The target is a RelE/StbE family addiction module toxin from Parabacteroides.

Target sequence: MRREIAWSDNAITLLDDIYNYYSKKSIKTAIRLYNKLLDSAEPLKTFPQVGPIEPLLEEHPENYRSLVVEKHYKLIYTISPTLIEIHAIWDCRQDNWRLKEMFHR

Starting binder: SLKERQIEEVKNAFRFYLQILIQNAESGYYSYAGVAISAKEELAGIEDQMESYGIEPDEEKELLKLYNEFKAYIKKLEKLAQ

Predicted complex (target, then binder):
């Protein structure tokens, strides 16, 4: 294996937020979605460039990439020589400006 | 053998990647040009992997088929991006 996965504090917080939202409706659904989102990053260890450059973040020098998972979520990530860093899990049903504001700083 | 495992590894990379490229292209979240650029980046990576293993694309019939299918899909994306 060439790279390992690291989840940023922001990505973990967003993942926890998704879990908490769905757990109020169904704990079974929340657990299933949580695990599917976690597992969706695994292919990036082998295929880091499978996600295109994220169109909404093209102006950033970090070269953020995204991978669509579970239909309407994006894993927002960057590639380094030894590491794939997941910076956010983005719900694409939200206003695009919210993603831009998340990375504005 | 090691060589046979390496060839199978490369074939699986082409199969998996083509599936993901199609999903990205059909998702509506990316331009065809953006997906094509990503596809070309990963084609180059798989080509580097083949070179490091000492594998030529035409060494095995199924490998050559997958290689050509991948390149054809990239060409399709570039055409759709026009």
């Amino acid at each position: 294996m060439r790279r390992e996965i690291a989840w940023s504090d922001n990505a973990i917080t967003l993942l926890d937020d998704i879990y908490n939202y769905y757990s109020k409706k169904s704990i079974k659904t929340a657990i299933r979605l949580y695990n599917k989102l976690l597992d969706s990053a695994e292919p990036l260890k082998t295929f880091p460039q499978v996600g295109p450059i994220e169109p909404l973040l093209e102006e950033h020098p970090e070269n953020y990439r995204s991978l669509v998972v579970e239909k309407h979520y994006k894993l927002i990530y960057t590639i380094s020589p030894t590491l794939i860093e997941i910076h956010a899990i983005w719900d694409c049903r939200q206003d695009n400006w919210r993603l831009k504001e998340m990375f504005h700083r | 053998s090691l060589k046979e495992r390496q060839i199978e590894e490369v074939k699986n990379a082409f199969r998996f990647y083509l599936q993901i490229l199609i999903q990205n292209a059909e998702s509506g979240y990316y331009s065809y040009a953006g997906v094509a650029i990503s596809a070309k980046e990963e084609l180059a990576g798989i080509e580097d992997q083949m070179e490091s293993y000492g594998i030529e694309p035409d060494e095995e019939k199924e490998l050559l088929k997958l290689y050509n299918e991948f390149k054809a899909y990239i060409k399709k994306l570039e055409k759709l991006a026009q």

All structures and binding changes described here were predicted by a computational model, and none was observed experimentally.

Round 1 put E41M and E42D into the binder's second helix, and the variant scored far below its parent, the starting design. Both glutamates had rested against target Q49, and E41 had formed a salt bridge with target R65. Methionine cannot form that bridge and aspartate has less reach, but without a reliable model of the complex, neither explanation could be checked.

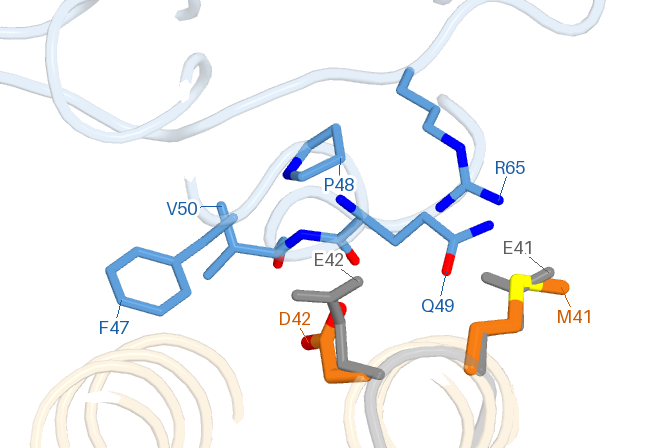
E41M and E42D laid onto the parent's pose near target Q49 and R65, with old side chains gray, new ones orange and target residues blue. These views use one predicted model apiece and draw its polar contacts as dashes; the text follows the consensus of the predictions, so the two can differ.

Y30W, in the loop between the binder's first two helices, scored far below the parent in round 2. The tyrosine had touched target P52, P55, V68 and K74 and hydrogen-bonded to both the backbone and side chain of target S66. The variant could not be placed with confidence. Tryptophan is bulkier and lacks the hydroxyl, so it probably suited this partly polar site poorly.

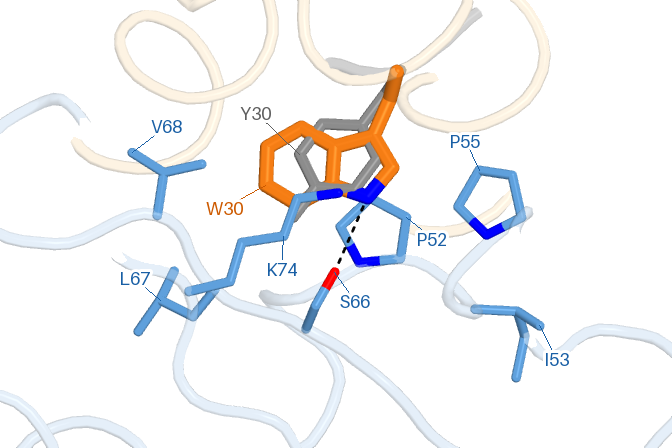
Y30W among target P52, P55, S66, V68 and K74.

Round 3 tried E42R alone, which scored below the parent. Where glutamate had lain against target Q49, the arginine variant gave no dependable binding geometry. A long, positive side chain may be unwelcome here.

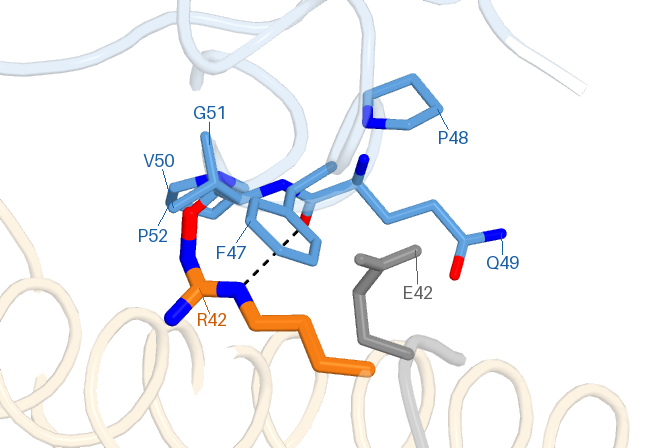
E42R beside target F47, Q49 and V50.

In round 4, F16L with E41R scored level with the parent and was not kept. Leucine, on the first helix, preserved the phenylalanine's contacts with target P43 and F47. Arginine replaced the salt bridge with a like charge near target R65, while binder I20 and S27 picked up target P43 and V68, respectively. Those gains may have compensated, but the salt bridge appeared dispensable in this combination.

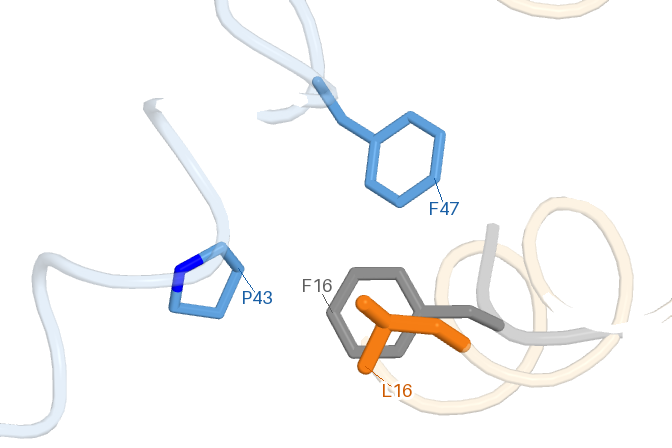
F16L next to target P43 and F47.

Round 5 combined S38I and E41Y on the second helix and came in far below the parent. S38 had hydrogen-bonded to the backbone of target Q49 and touched target P52. Isoleucine's side chain cannot make that bond, and tyrosine lacks the charge that paired with target R65. The modelled complex was too uncertain to show which mattered more.

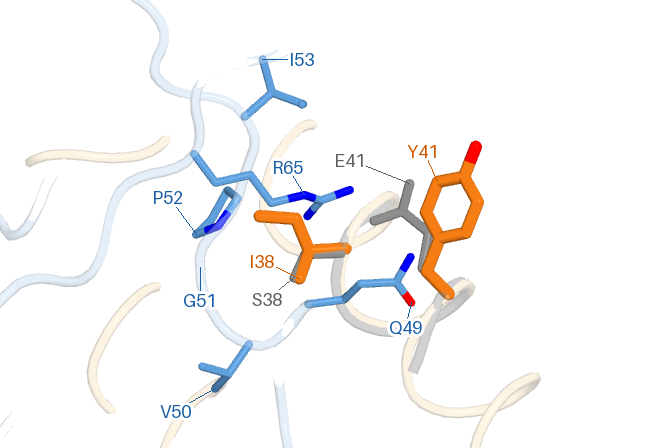
S38I and E41Y laid onto the parent's pose near target Q49, P52 and R65.

The round 6 pair, A13V and Y29M, scored below the parent. A13, on the first helix, had sat against target F47, and the loop residue Y29 against target V68, K74 and C92. No trustworthy pose emerged, leaving both crowding at position 13 and loss of the aromatic ring as possible causes.

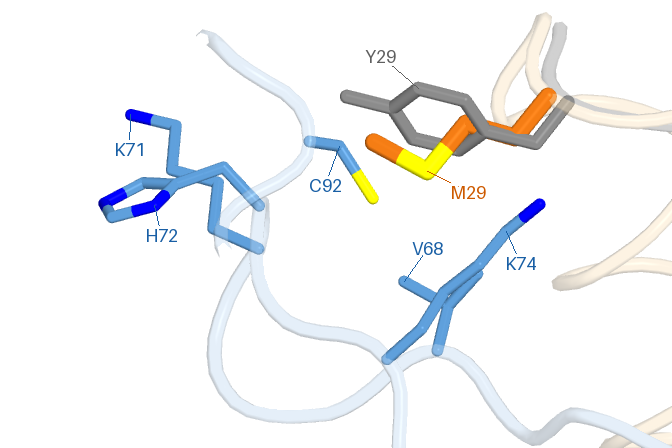
Y29M with target V68, H72, K74 and C92.

F16I and E41Q together scored about even with the parent in round 7 and were set aside. Isoleucine kept target F47 but gave up P43, which binder I20 took over. Binder Y17 lost target F47, while binder S27 and Y29 gained target V68 and H72, respectively. Glutamine still lay against target Q49 and hydrogen-bonded to R65, suggesting that a neutral polar group could stand in for the charge.

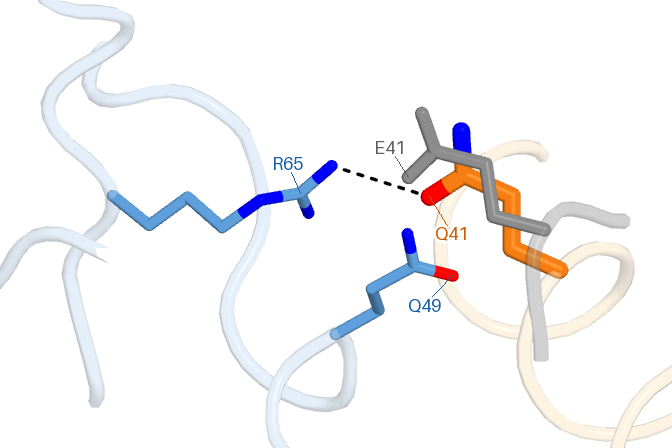
E41Q beside target Q49 and R65.

Round 8 introduced Q23N and E42Q, and this variant scored above the parent and replaced it. On the first helix, Q23 had made no consistent contact, whereas asparagine hydrogen-bonded to the backbone of target V68. Binder position 42 shifted from target Q49 to F47 and V50, a hydrophobic patch that plausibly accepts a neutral amide more readily than a carboxylate. Either mutation, or both, could have been responsible.

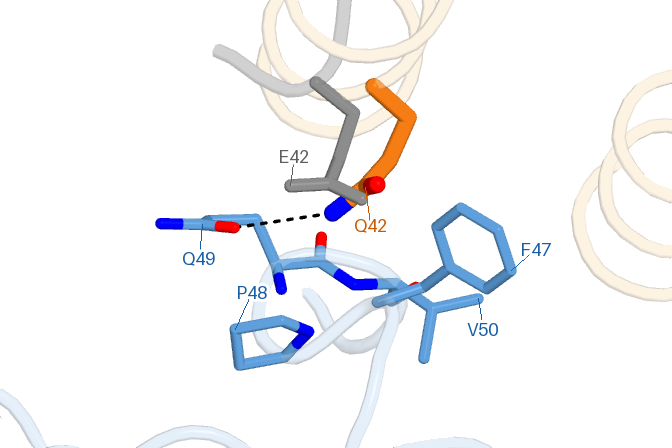
E42Q near target F47, Q49 and V50.

Y17M plus N24F, both on the first helix, scored below the new parent in round 9. Methionine retained the tyrosine's contacts with target F47 and V50. Phenylalanine spread across target V50, G51, P52, L67 and V68, but gave up the asparagine's hydrogen bond to the V50 backbone. Binder E41 also came away from target Q49. The wider hydrophobic contact at position 24 was not enough to make a better design.

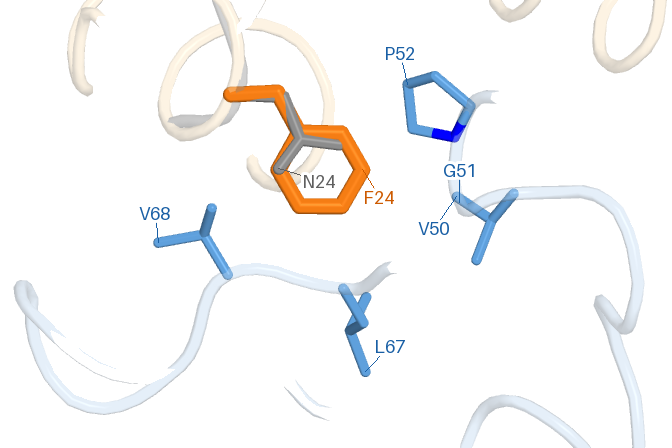
N24F among target V50, G51, P52, L67 and V68.

Round 10 replaced both loop tyrosines, with Y29A and Y30V, and scored far below the parent. The rings had together covered target P52, P55, V68, K74 and C92, and the variant had no convincing bound arrangement. Such small side chains would presumably leave much of that surface bare, and valine's cannot hydrogen-bond to target S66.

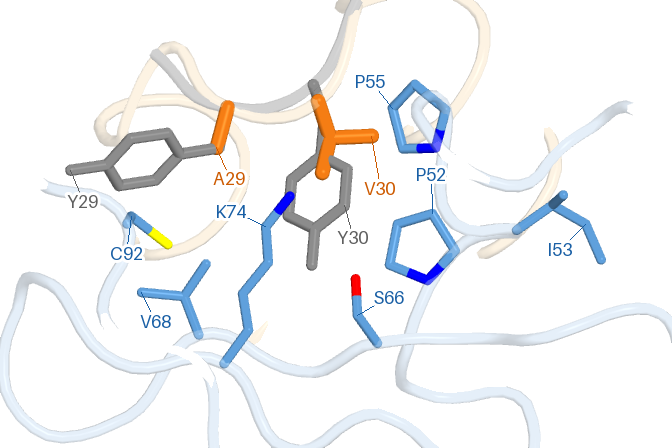
Y29A and Y30V laid onto the parent's pose near target P52, S66, V68, K74 and C92.

In round 11, Y17V alone scored far above the parent and was carried forward. Valine touched the same target residues as tyrosine, F47 and V50, and binder Y30 gained a hydrogen bond to the backbone of target L67. My reading is that a compact side chain let the binder seat better against this patch, though the contacts alone hardly explain so large a gain.

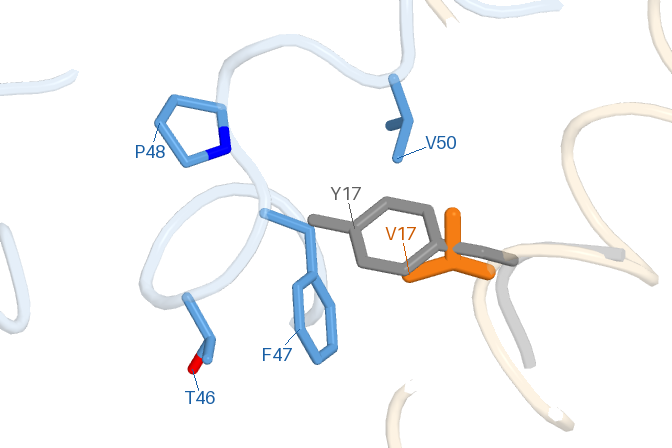
Y17V beside target F47 and V50.

Q42V scored on a par with the parent in round 12, so glutamine stayed. Valine kept the contacts with target F47, Q49 and V50 but lost the hydrogen bond to the Q49 backbone. Binder I20 and I46 gained target P43 and F47, respectively, while binder Y30 lost its bond to target L67. Extra packing may have balanced the missing hydrogen bonds.

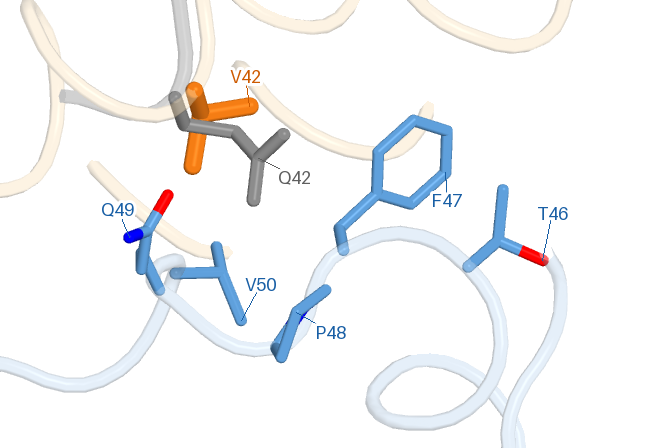
Q42V with target F47, Q49 and V50.

With E41T, round 13 landed far below the parent. Threonine still touched target Q49 but made no link to R65, and binder N24 lost its bond to the target V50 backbone. Since glutamine and arginine had been tolerated here in pairs, a long polar side chain may matter more than negative charge itself.

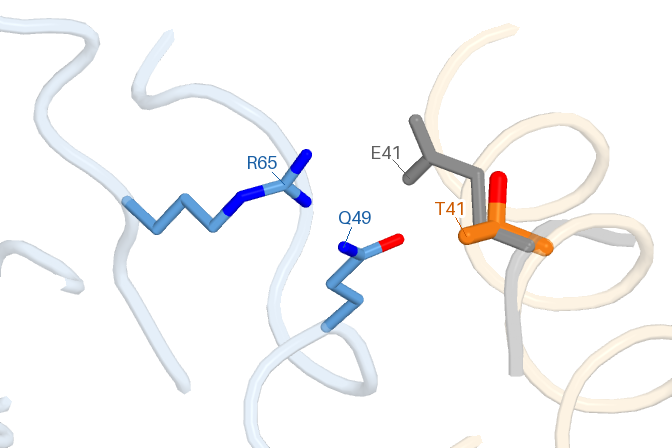
E41T near target Q49 and R65.

Round 14 paired N24E with Q42V and scored much the same as the parent, which remained in place. N24 had hydrogen-bonded to the target backbone at V50 and V68, whereas glutamate simply leaned on target P52. Valine held target Q49 and V50 but not F47. Binder N23 and Y30 also lost bonds to the target backbone, and S38 switched its bond from target V50 to Q49. The contacts do not explain why these losses cost so little.

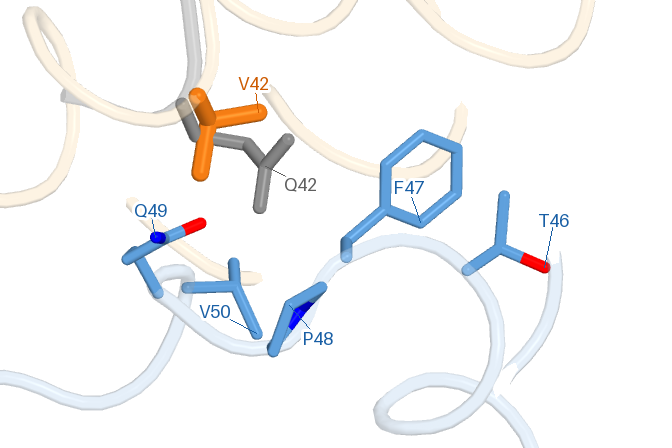
Q42V alongside the target stretch from T46 to V50.

The mutations in round 15 were I20V and Y29Q, which scored below the parent. Valine, on the first helix, still met target V50, and glutamine still met target V68, K74 and C92. However, binder N24 and Y30 lost their bonds to the target backbone at V68 and L67, although S38 gained one at target Q49. Smaller side chains may have touched the same partners less snugly.

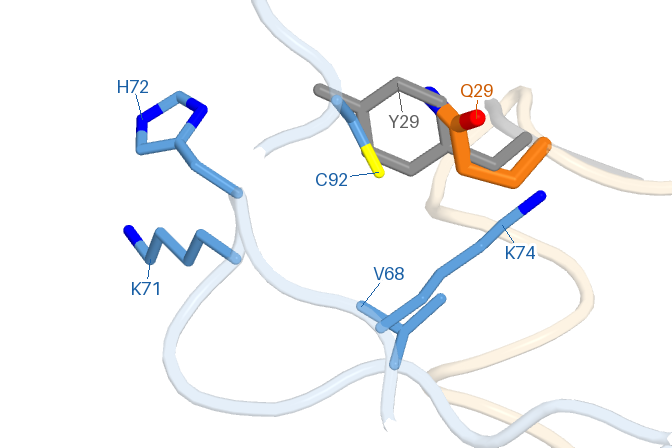
Y29Q among target V68, K74 and C92.

F16I with V35I scored neither clearly above nor below the parent in round 16 and was not adopted. I16 again kept target F47 and left P43 to binder I20, while binder N24 lost its bond to target V50. Position 35, on the second helix, only grazed target P52 with either side chain, so it probably had little influence.

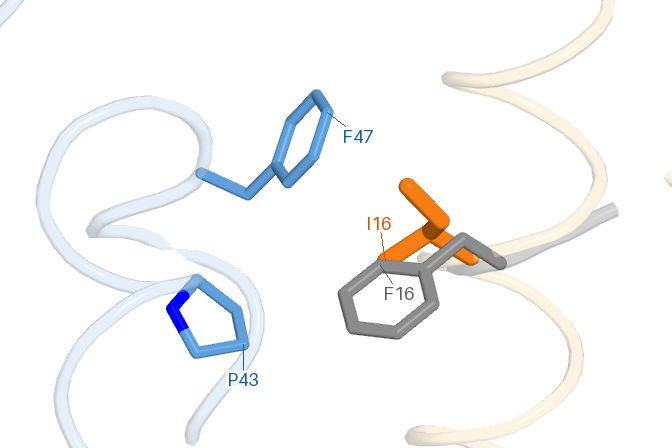
F16I next to target P43 and F47.

Round 17 made A13I and V17I, and the result scored far below the parent. Both positions still touched target F47, and position 17 kept target V50, but binder Q42 lost its contact with F47 and its bond to the target Q49 backbone. Added bulk at two positions a helical turn apart may have crowded the space around that ring.

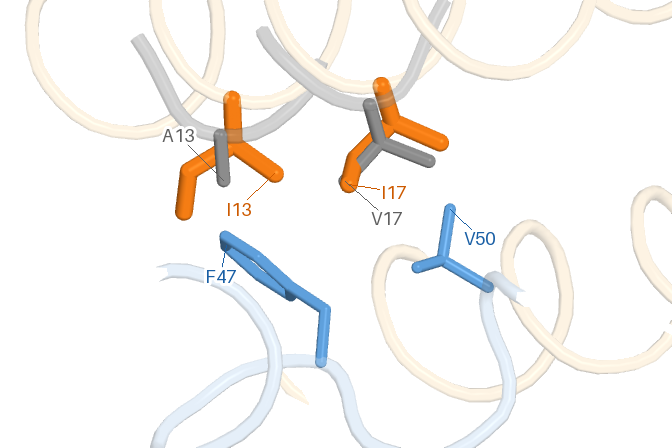
A13I and V17I beside target F47 and V50.

In round 18, F16I and Y30Q scored above the parent, and both were kept. Glutamine preserved the tyrosine's hydrogen bonds to target S66 and its contacts with P52 and V68, while giving up P55, K74 and the L67 bond. I16 held only target F47, binder I20 gained target P43 and L67, and binder N24 settled against target V68. Binder N23 and Y29 lost their hold on V68, and N24 its bond to target V50. F16I had appeared in two neutral pairs, which hints at Y30Q as the contributor, but neither was tested alone.

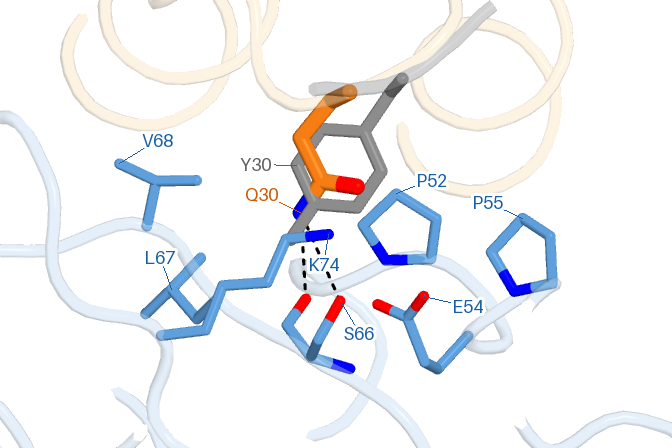
Y30Q among target P52, P55, S66, L67, V68 and K74.

That variant was the best overall. It carried F16I, Y17V, Q23N, Y30Q and E42Q, and scored far above the starting design.

Final binder: SLKERQIEEVKNAFRIVLQILINNAESGYQSYAGVAISAKEQLAGIEDQMESYGIEPDEEKELLKLYNEFKAYIKKLEKLAQ

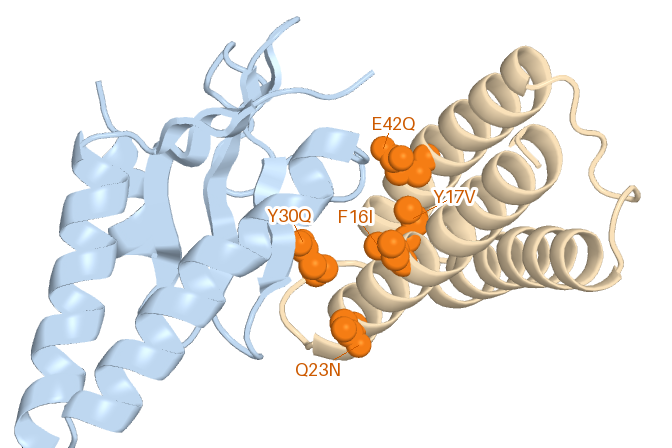
The whole final complex, with the target pale blue, the binder pale orange and side chains that differ from the start as orange spheres.

For this target, the predictions favor compact hydrophobic side chains over its P43, F47 and V50, supplied by binder A13, I16, V17, I20 and L21. Valine at 17 has the clearest support, while position 16 accepted phenylalanine, leucine or isoleucine. Along the target strand from S66 to V68, they favor hydrogen-bonding groups such as binder N24 and Q30, with Y29 retained against target H72 and C92 and its backbone bonded to target K74. On the second helix, the preferred pattern is a small hydrogen-bond donor at 38, a long polar residue at 41 facing target R65, and a neutral glutamine or valine at 42.

The single mutations argue against tryptophan at binder position 30, threonine at 41 and arginine at 42. Less certainly, because these came in pairs, the predictions also disfavor enlarging A13 and V17, replacing Y29, and putting bulky hydrophobic residues at 24 or 38, where the binder hydrogen-bonds to the target's backbone.